# Mutations in a minibinder against cysteine dioxygenase type I

The starting design is a 67-residue minibinder that lays two helices and a trailing loop against cysteine dioxygenase type I from Chromatiales.

Target: MIATRSQREKSACCNGRGLKGPMERLLDWISARRPCRLIEGDQGEPYLERYYLLGAFGWHLYLHRFVDSDPDRGLHDHPWGHALSLVLSGGYDEIRALEGDSEQTRVYFRGPGRFNRLRGSDYHRVVLRAGVPAWTLFLHGPRIKGWGFRRGGTVQVMAKDGSEFRHRDWWKYAPTGARIRATARIRSR

Starting design: DDDDDDDDALRRLRRRFVRAVRRLFRRMLRILARGGDPDDPDVEAAIEEAFEEMARELFPNYVPPSS

Computed backbone of the complex, before any changes:
Amino acid sequence: MIATRSQREKSACCNGRGLKGPMERLLDWISARRPCRLIEGDQGEPYLERYYLLGAFGWHLYLHRFVDSDPDRGLHDHPWGHALSLVLSGGYDEIRALEGDSEQTRVYFRGPGRFNRLRGSDYHRVVLRAGVPAWTLFLHGPRIKGWGFRRGGTVQVMAKDGSEFRHRDWWKYAPTGARIRATARIRSR
Amino acid sequence: DDDDDDDDALRRLRRRFVRAVRRLFRRMLRILARGGDPDDPDVEAAIEEAFEEMARELFPNYVPPSS
Repeated sequence: MIATRSQREKSACCNGRGLKGPMERLLDWISARRPCRLIEGDQGEPYLERYYLLGAFGWHLYLHRFVDSDPDRGLHDHPWGHALSLVLSGGYDEIRALEGDSEQTRVYFRGPGRFNRLRGSDYHRVVLRAGVPAWTLFLHGPRIKGWGFRRGGTVQVMAKDGSEFRHRDWWKYAPTGARIRATARIRSR
Repeated sequence: DDDDDDDDALRRLRRRFVRAVRRLFRRMLRILARGGDPDDPDVEAAIEEAFEEMARELFPNYVPPSS
């Protein structure tokens, strides 16, 4: 007996409560309960939701939810020495400078299960495809340097050195994902 | 029925996710509690290995990064 198309469609329909798979539903559940820092572009538009999971000795693990591309400020480097990223759901294009702050770039697609290693000196930009959020686990080491955005000869400095991080211990006072989502619903009315 | 299957899949994924992240954190604490410079290349390599094991636990078709 061959399973009918209807049987498979019914399973997919029931499994897709709003067309989300189990991983995305789990991440919604976890992130609702975790402190969240919104990272915003020049117009106050959030593009990255950073959810705190755990940390020790300057190493921190986050859930990142990309809800838009990195702002159009060129490529950016990072305040830490190195980081590790694993895409859990969705995906994005990563534009990476070929060598340090070189203007020559390469584009990589990062989908679920893609492991990515970053040095603090790497310049890149995240470009979100089709408006579908991308979820990652992101682990970074201690902050050791300044960082900023670079486009051509123009540099927008975000921090001059590792000691200038103004969001130190932000997870101790930040609202949860649930609170942020409730506030966003009110404002979008 | 399909709702029960979806809930079961979510519960199994949650258990696997929590176990994988807990294991990563335990290994990170062991590595970092030894002291020394947290920027040590040996520390970085050990933490990367632990993170990779978590990734492998979460994704059956995990593809390691290129050297």

The binder's first helix runs along the target's helix around Leu26 and reaches its loop residue Phe57. The second covers the target's strands around Leu84, Leu86 and Leu139, and the trailing loop lies by target Phe115. All structures and binding effects described here come from computation, not from experiment. Each variant is compared with the incumbent, the best design up to that point.

## R14L+F51H

This variant is expected to be a much weaker binder, and no reliable pose emerges. In the incumbent, binder Arg14 lies against target Leu26 and Trp29, while binder Phe51 sits among target Leu84, Ser85, Leu86, Phe115, Leu137 and Leu139. Polar histidine plausibly suits that oily pocket poorly.

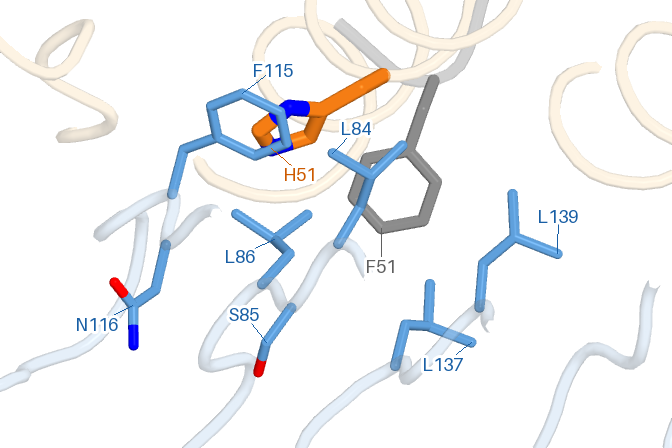
F51H laid onto the incumbent's pose near target Leu84, Leu86 and Phe115, with the old side chain gray, the new one orange and target residues blue. Only one of the repeated predictions is pictured each time, with dashes for its possible hydrogen bonds; only those that persist from model to model count as bonds in the text.

## L32M+P65I

Much weaker binding is expected. Binder Met32 keeps leucine's contact with target Phe57 but loses target Trp59. In the trailing loop, Ile65 touches target Arg114 as well as Phe115, though it gives up proline's rigidity. The contacts do not account for so large a drop.

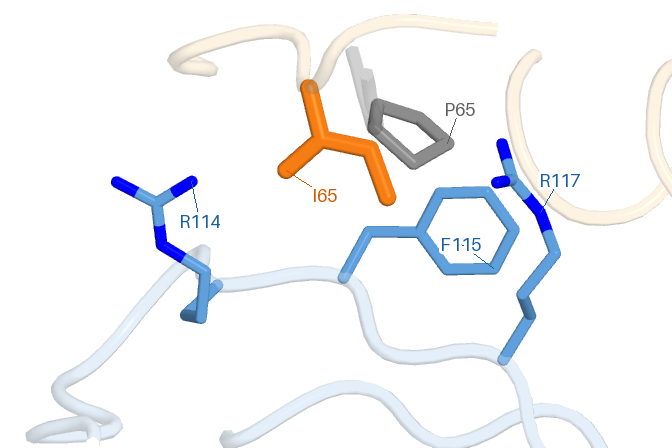
P65I beside target Arg114, Phe115 and Arg117.

## F17V+L29A

The result is expected to be a far weaker binder. Binder Phe17 spans target Leu26, Leu27, Ile30, Leu88 and Leu137, whereas the shorter valine reaches only Leu26. Binder Ala29 loses leucine's light contact with target Ala56 and Phe57. Either truncation could be responsible.

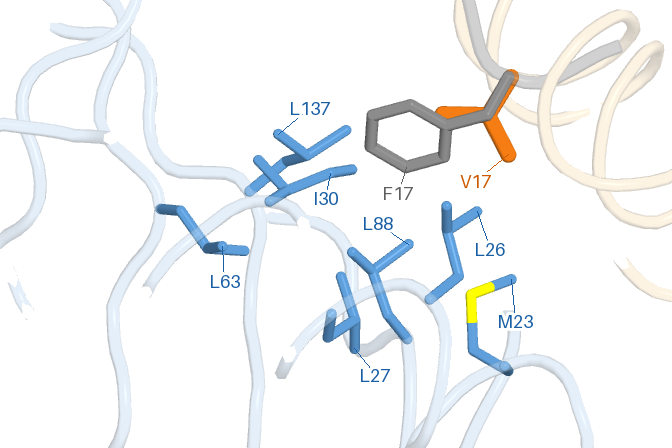
F17V among target Leu26, Ile30, Leu88 and Leu137.

## E44M+M54W

Predicted binding falls sharply. Binder Met44 adds contact with target Trp59 but cannot keep glutamate's salt bridge to target Arg119. Binder Trp54 extends from target Leu137 to Leu86 and Leu88, while binder Phe17 loses target Leu27 and Leu137, perhaps crowded by the indole.

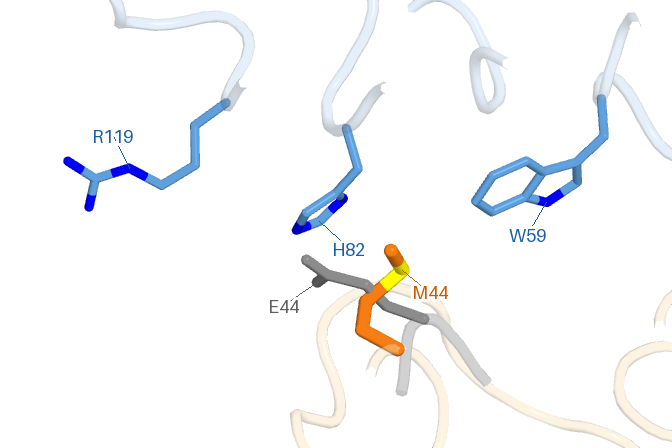
E44M near target Trp59, His82 and Arg119.

## L24G+F51R

This pair is expected to give a much weaker binder, with no dependable pose. Arginine would bring a charge into the nonpolar pocket of binder Phe51. Glycine removes binder Leu24's light touch on target Leu61 and may destabilize the first helix.

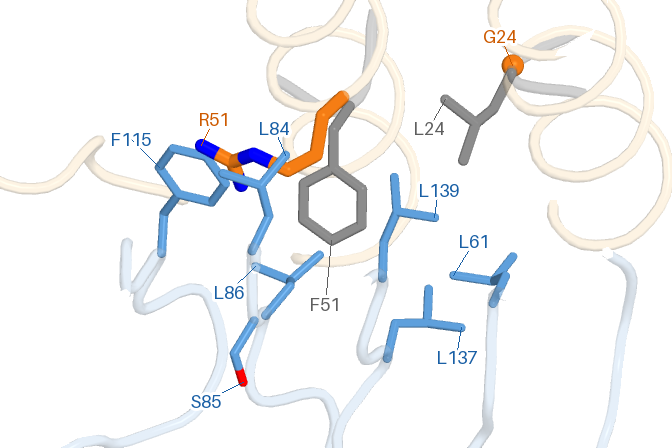
L24G+F51R laid onto the incumbent's pose, near target Leu61, Leu86 and Leu139.

## F17V+P65S

Binding is expected to be about unchanged. Binder Val17 again reaches only target Leu26, and binder Ser65 leaves target Phe115, while binder Pro38 gains a backbone hydrogen bond to target Trp59. F17V can thus be tolerated, which points to L29A or the pairing in the earlier drop, unless P65S compensates here.

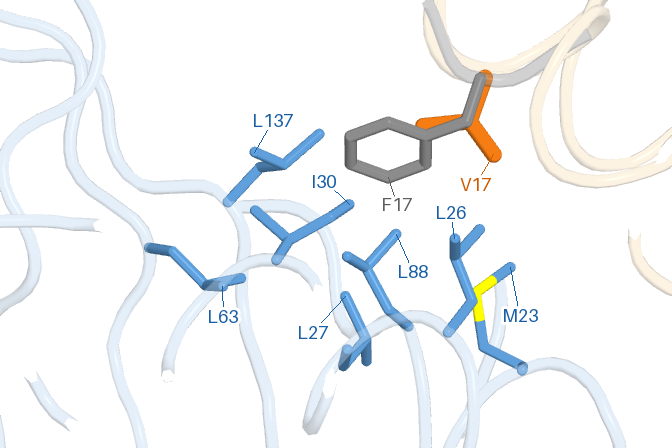
F17V with target Leu26, Leu27 and Ile30.

## L13F+L32I

A much weaker binder is expected, and its placement is uncertain. In the incumbent, binder Leu13 fits against target Pro22, Met23 and Leu26, where a rigid ring may be too bulky. At binder position 32, next to target Phe57 and Trp59, β-branched isoleucine may suit the helix less well.

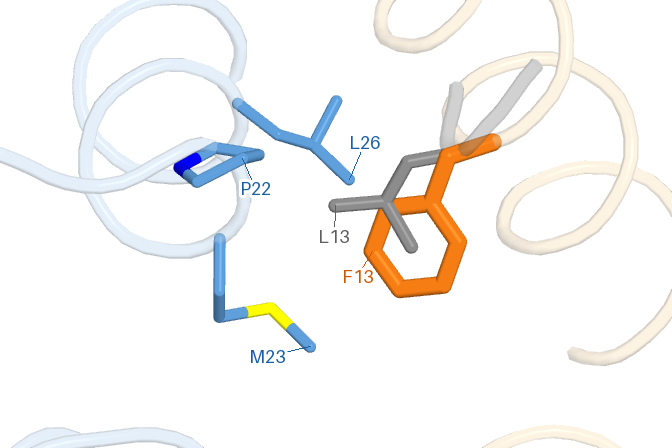
L13F beside target Pro22, Met23 and Leu26.

## L32G+Y62W

This variant is expected to be a stronger binder and becomes the incumbent. Binder Trp62 keeps tyrosine's contact with target Phe115 and also rests on target Gly113, hydrogen bonding to its backbone. Binder Gly32 only grazes target Phe57, but binder Met28 now reaches target Leu54 and Trp59, and binder Pro38 forms a backbone hydrogen bond with that tryptophan. Removing leucine may let the binder settle closer, though neither mutation is tested alone.

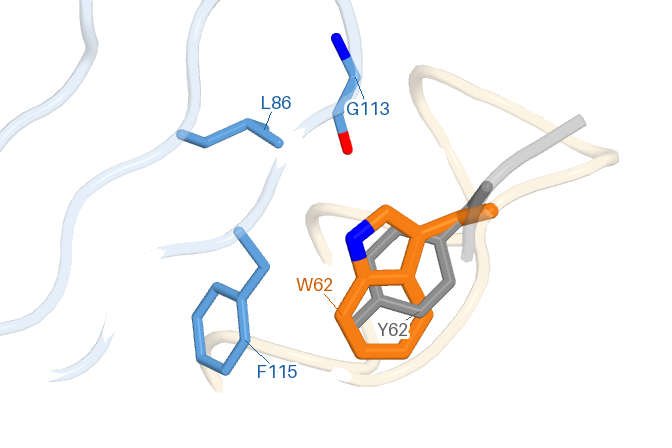
Y62W near target Leu86, Gly113 and Phe115.

## E44D+F51Y

Against the new incumbent, far weaker binding is expected. The shorter binder Asp44 loses the salt bridge to target Arg119 and contact with target Trp59. Binder Tyr51 hydrogen bonds to the backbone of target Leu84, Leu137 and Leu139, but these bonds may not repay the burial of a hydroxyl.

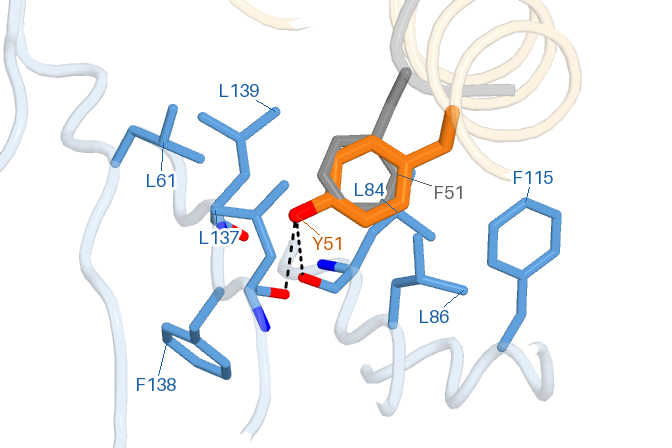
F51Y among target Leu84, Leu86, Leu137 and Leu139.

## E52D+F59L

Little change in binding is expected, and the incumbent stays. Binder Asp52 no longer reaches target Phe115. Binder Leu59 retains target Leu86 but loses phenylalanine's contacts with target Leu88, Pro112 and Gly113, suggesting that this outer edge contributes little.

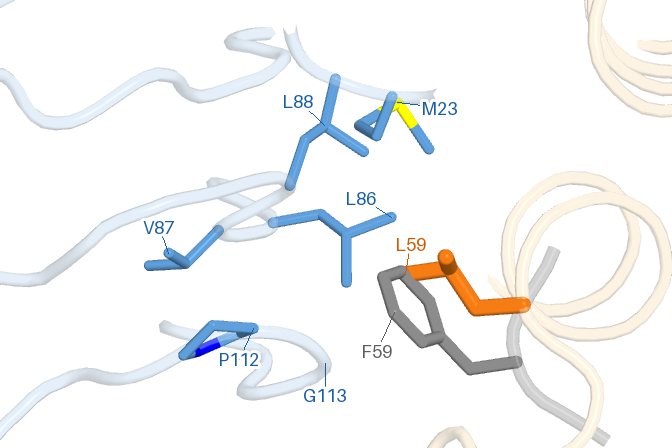
F59L near target Leu86, Leu88, Pro112 and Gly113.

## F17L+F51Y

The variant is expected to be a much weaker binder. Binder Leu17 keeps only target Leu26, binder Tyr51 hydrogen bonds to the backbone of target Leu137, and binder Glu44 loses its salt bridge. Since a smaller residue at 17 has been tolerated and both F51Y variants fare badly, the tyrosine is the likelier cause.

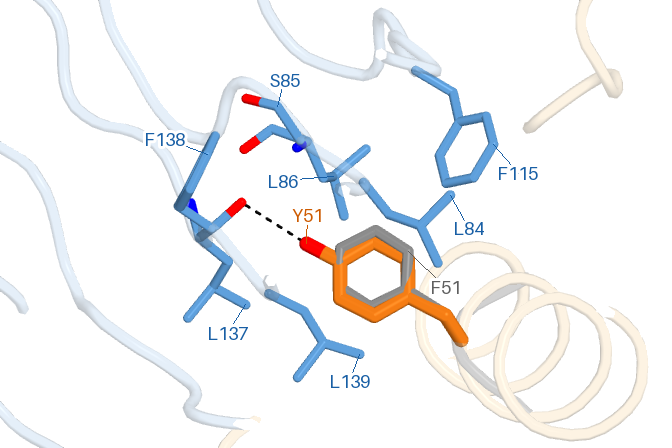
F51Y with target Leu86, Phe115 and Leu137.

## F51W+A55Y

Expected binding is far weaker, and the model finds no convincing pose. Binder Phe51 and Ala55 sit a helical turn apart, both against target Leu86. Enlarging them together probably overfills the space between helix and strands.

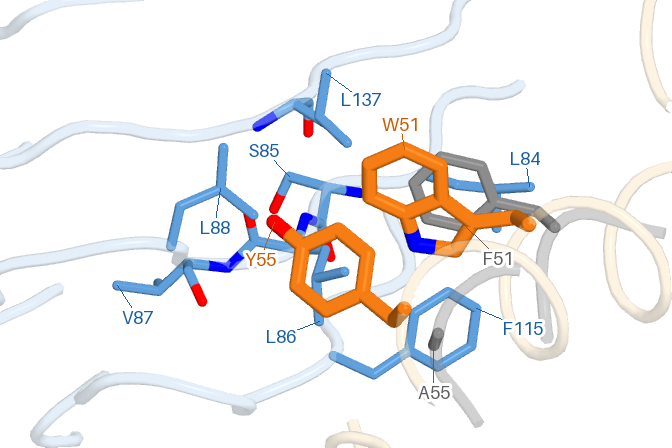
F51W+A55Y laid onto the incumbent's pose, near target Leu84, Leu86 and Phe115.

## L13M+L24A

These mutations are expected to yield a much weaker binder. Binder Met13 loses target Leu26, and binder Ala24 cannot reach target Leu61. The contacts recently gained by binder Met28 and Pro38 also vanish, suggesting a loosening of the first helix.

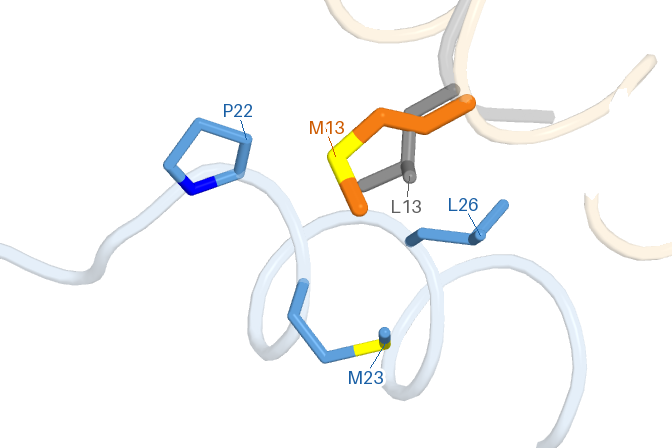
L13M against target Pro22, Met23 and Leu26.

## L10I+V21A

Although both changes are conservative, a far weaker binder is expected. Binder Ile10 loses leucine's hold on target Arg25 and Leu26, and binder Ala21 loses valine's slight contact with target Leu54 and Leu61. Side-chain shape may matter here as much as hydrophobicity.

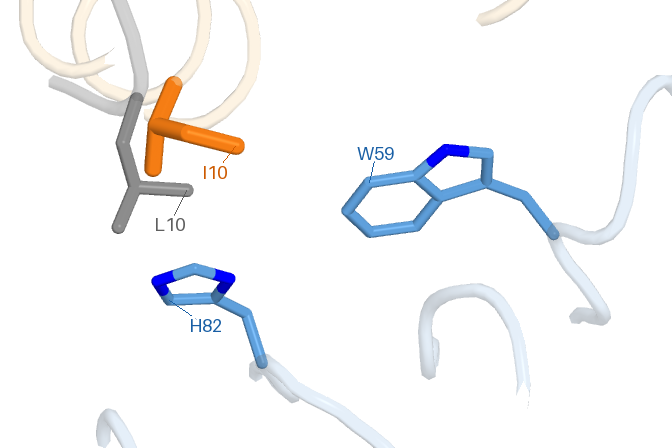
L10I with the old binder laid onto the new pose, showing target Trp59 and His82.

## F25R+I31L

A stronger binder is expected, and both mutations are carried forward. Binder Leu31 rests against target Phe57, which isoleucine only brushed, and binder Leu29 gains target Ala56. Binder Arg25 touches target Leu54 less than phenylalanine did. Closer packing around the target's Phe57 loop may explain the gain, but the two mutations cannot be separated.

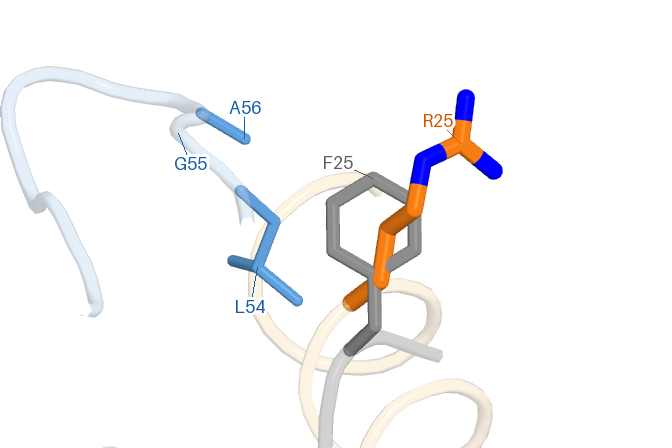
F25R near target Leu54, Gly55 and Ala56.

## D3L+E52D

This variant is expected to bind about as well as the incumbent, which is kept. Binder position 3 stays clear of the target with either residue. Binder Asp52 loses glutamate's salt bridge to target Arg117 and most contact with target Phe115, so these interactions seem dispensable.

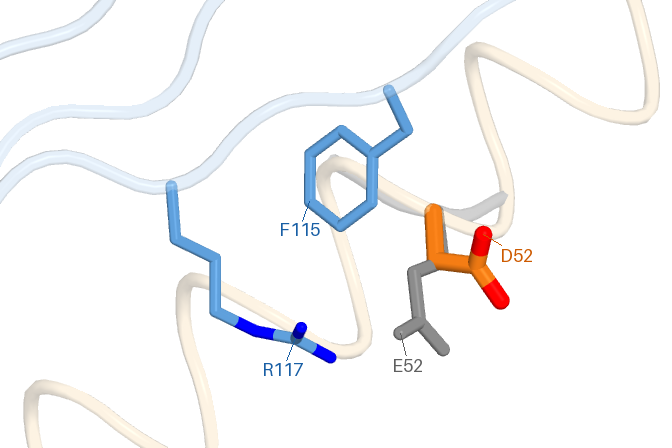
E52D beside target Phe115 and Arg117.

## L31M+G36F

The outcome is expected to be a weaker binder. Binder Met31 loses target Phe57, while binder Phe36 gains contact with both Phe57 and target Trp59. The new ring may not make up for the lost leucine, or the binder's loop may need glycine's flexibility.

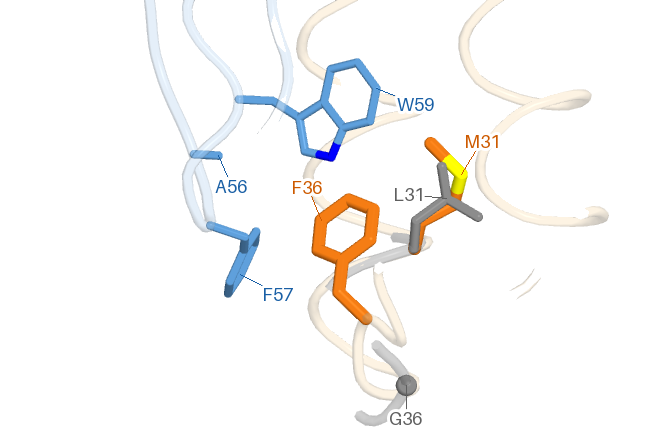
L31M+G36F near target Ala56, Phe57 and Trp59.

## D6G+I47V

No appreciable change in binding is expected, so the incumbent stands. Binder Gly6 makes a backbone hydrogen bond to target Arg25, and binder Val47 preserves isoleucine's contacts with target Trp59 and Leu139. Binder Met28 loses target Leu54, Gly55 and Ala56 with no evident net cost.

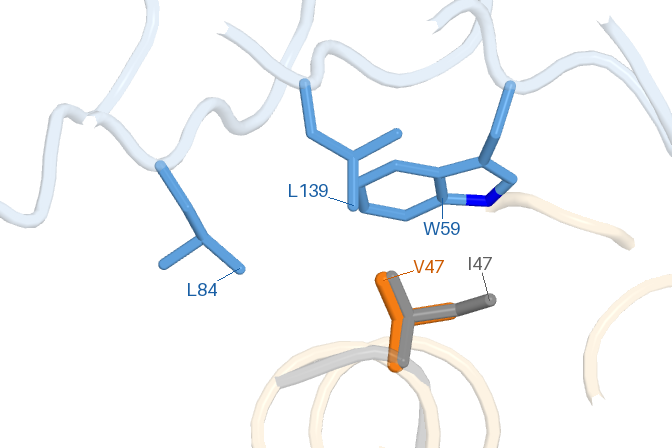
I47V near target Trp59, Leu84 and Leu139.

## The final design and the target's preferences

The best design carries F25R+I31L+L32G+Y62W. It has a confidently modelled interface and is expected to be a much stronger binder than the start.

Final design: DDDDDDDDALRRLRRRFVRAVRRLRRRMLRLGARGGDPDDPDVEAAIEEAFEEMARELFPNWVPPSS

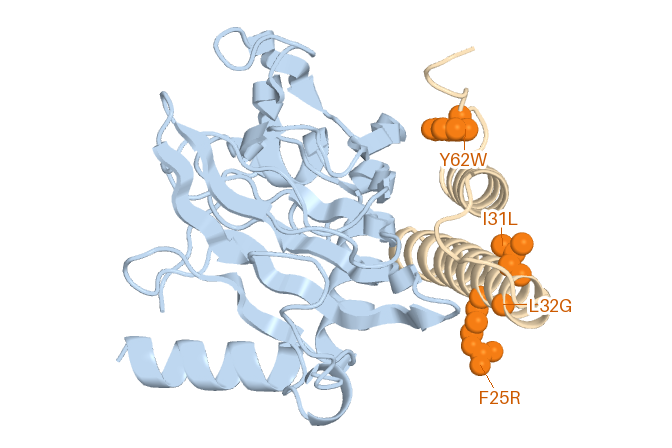
The final complex, with the target pale blue, the binder pale orange and side chains that differ from the start as orange spheres.

Because every variant changes two residues, single-position preferences are inferences. The predictions most clearly favor phenylalanine at binder position 51, in the nonpolar pocket around target Leu84, Leu86, Phe115 and Leu139. Every variant with a polar, charged or larger residue there is expected to bind much more weakly.

Along the binder's first helix, they favor keeping Leu10 and Leu13 against the target's helix, and Val21, Leu24 and Leu29 against its strands. Leu31 with Arg25, and a small Gly32, suit the region around target Phe57. Binder Trp62 supplies aromatic packing and a hydrogen bond at target Gly113. On the second helix, the predictions favor keeping the acidic Glu44 and avoiding large aromatics at 54 and 55.

Binder positions 3, 6, 47, 52 and 59 tolerate the changes tried, while results at 17 and 65 are mixed. Overall, the predictions favor closely fitting hydrophobic side chains over added bulk or polar groups buried in the central pocket.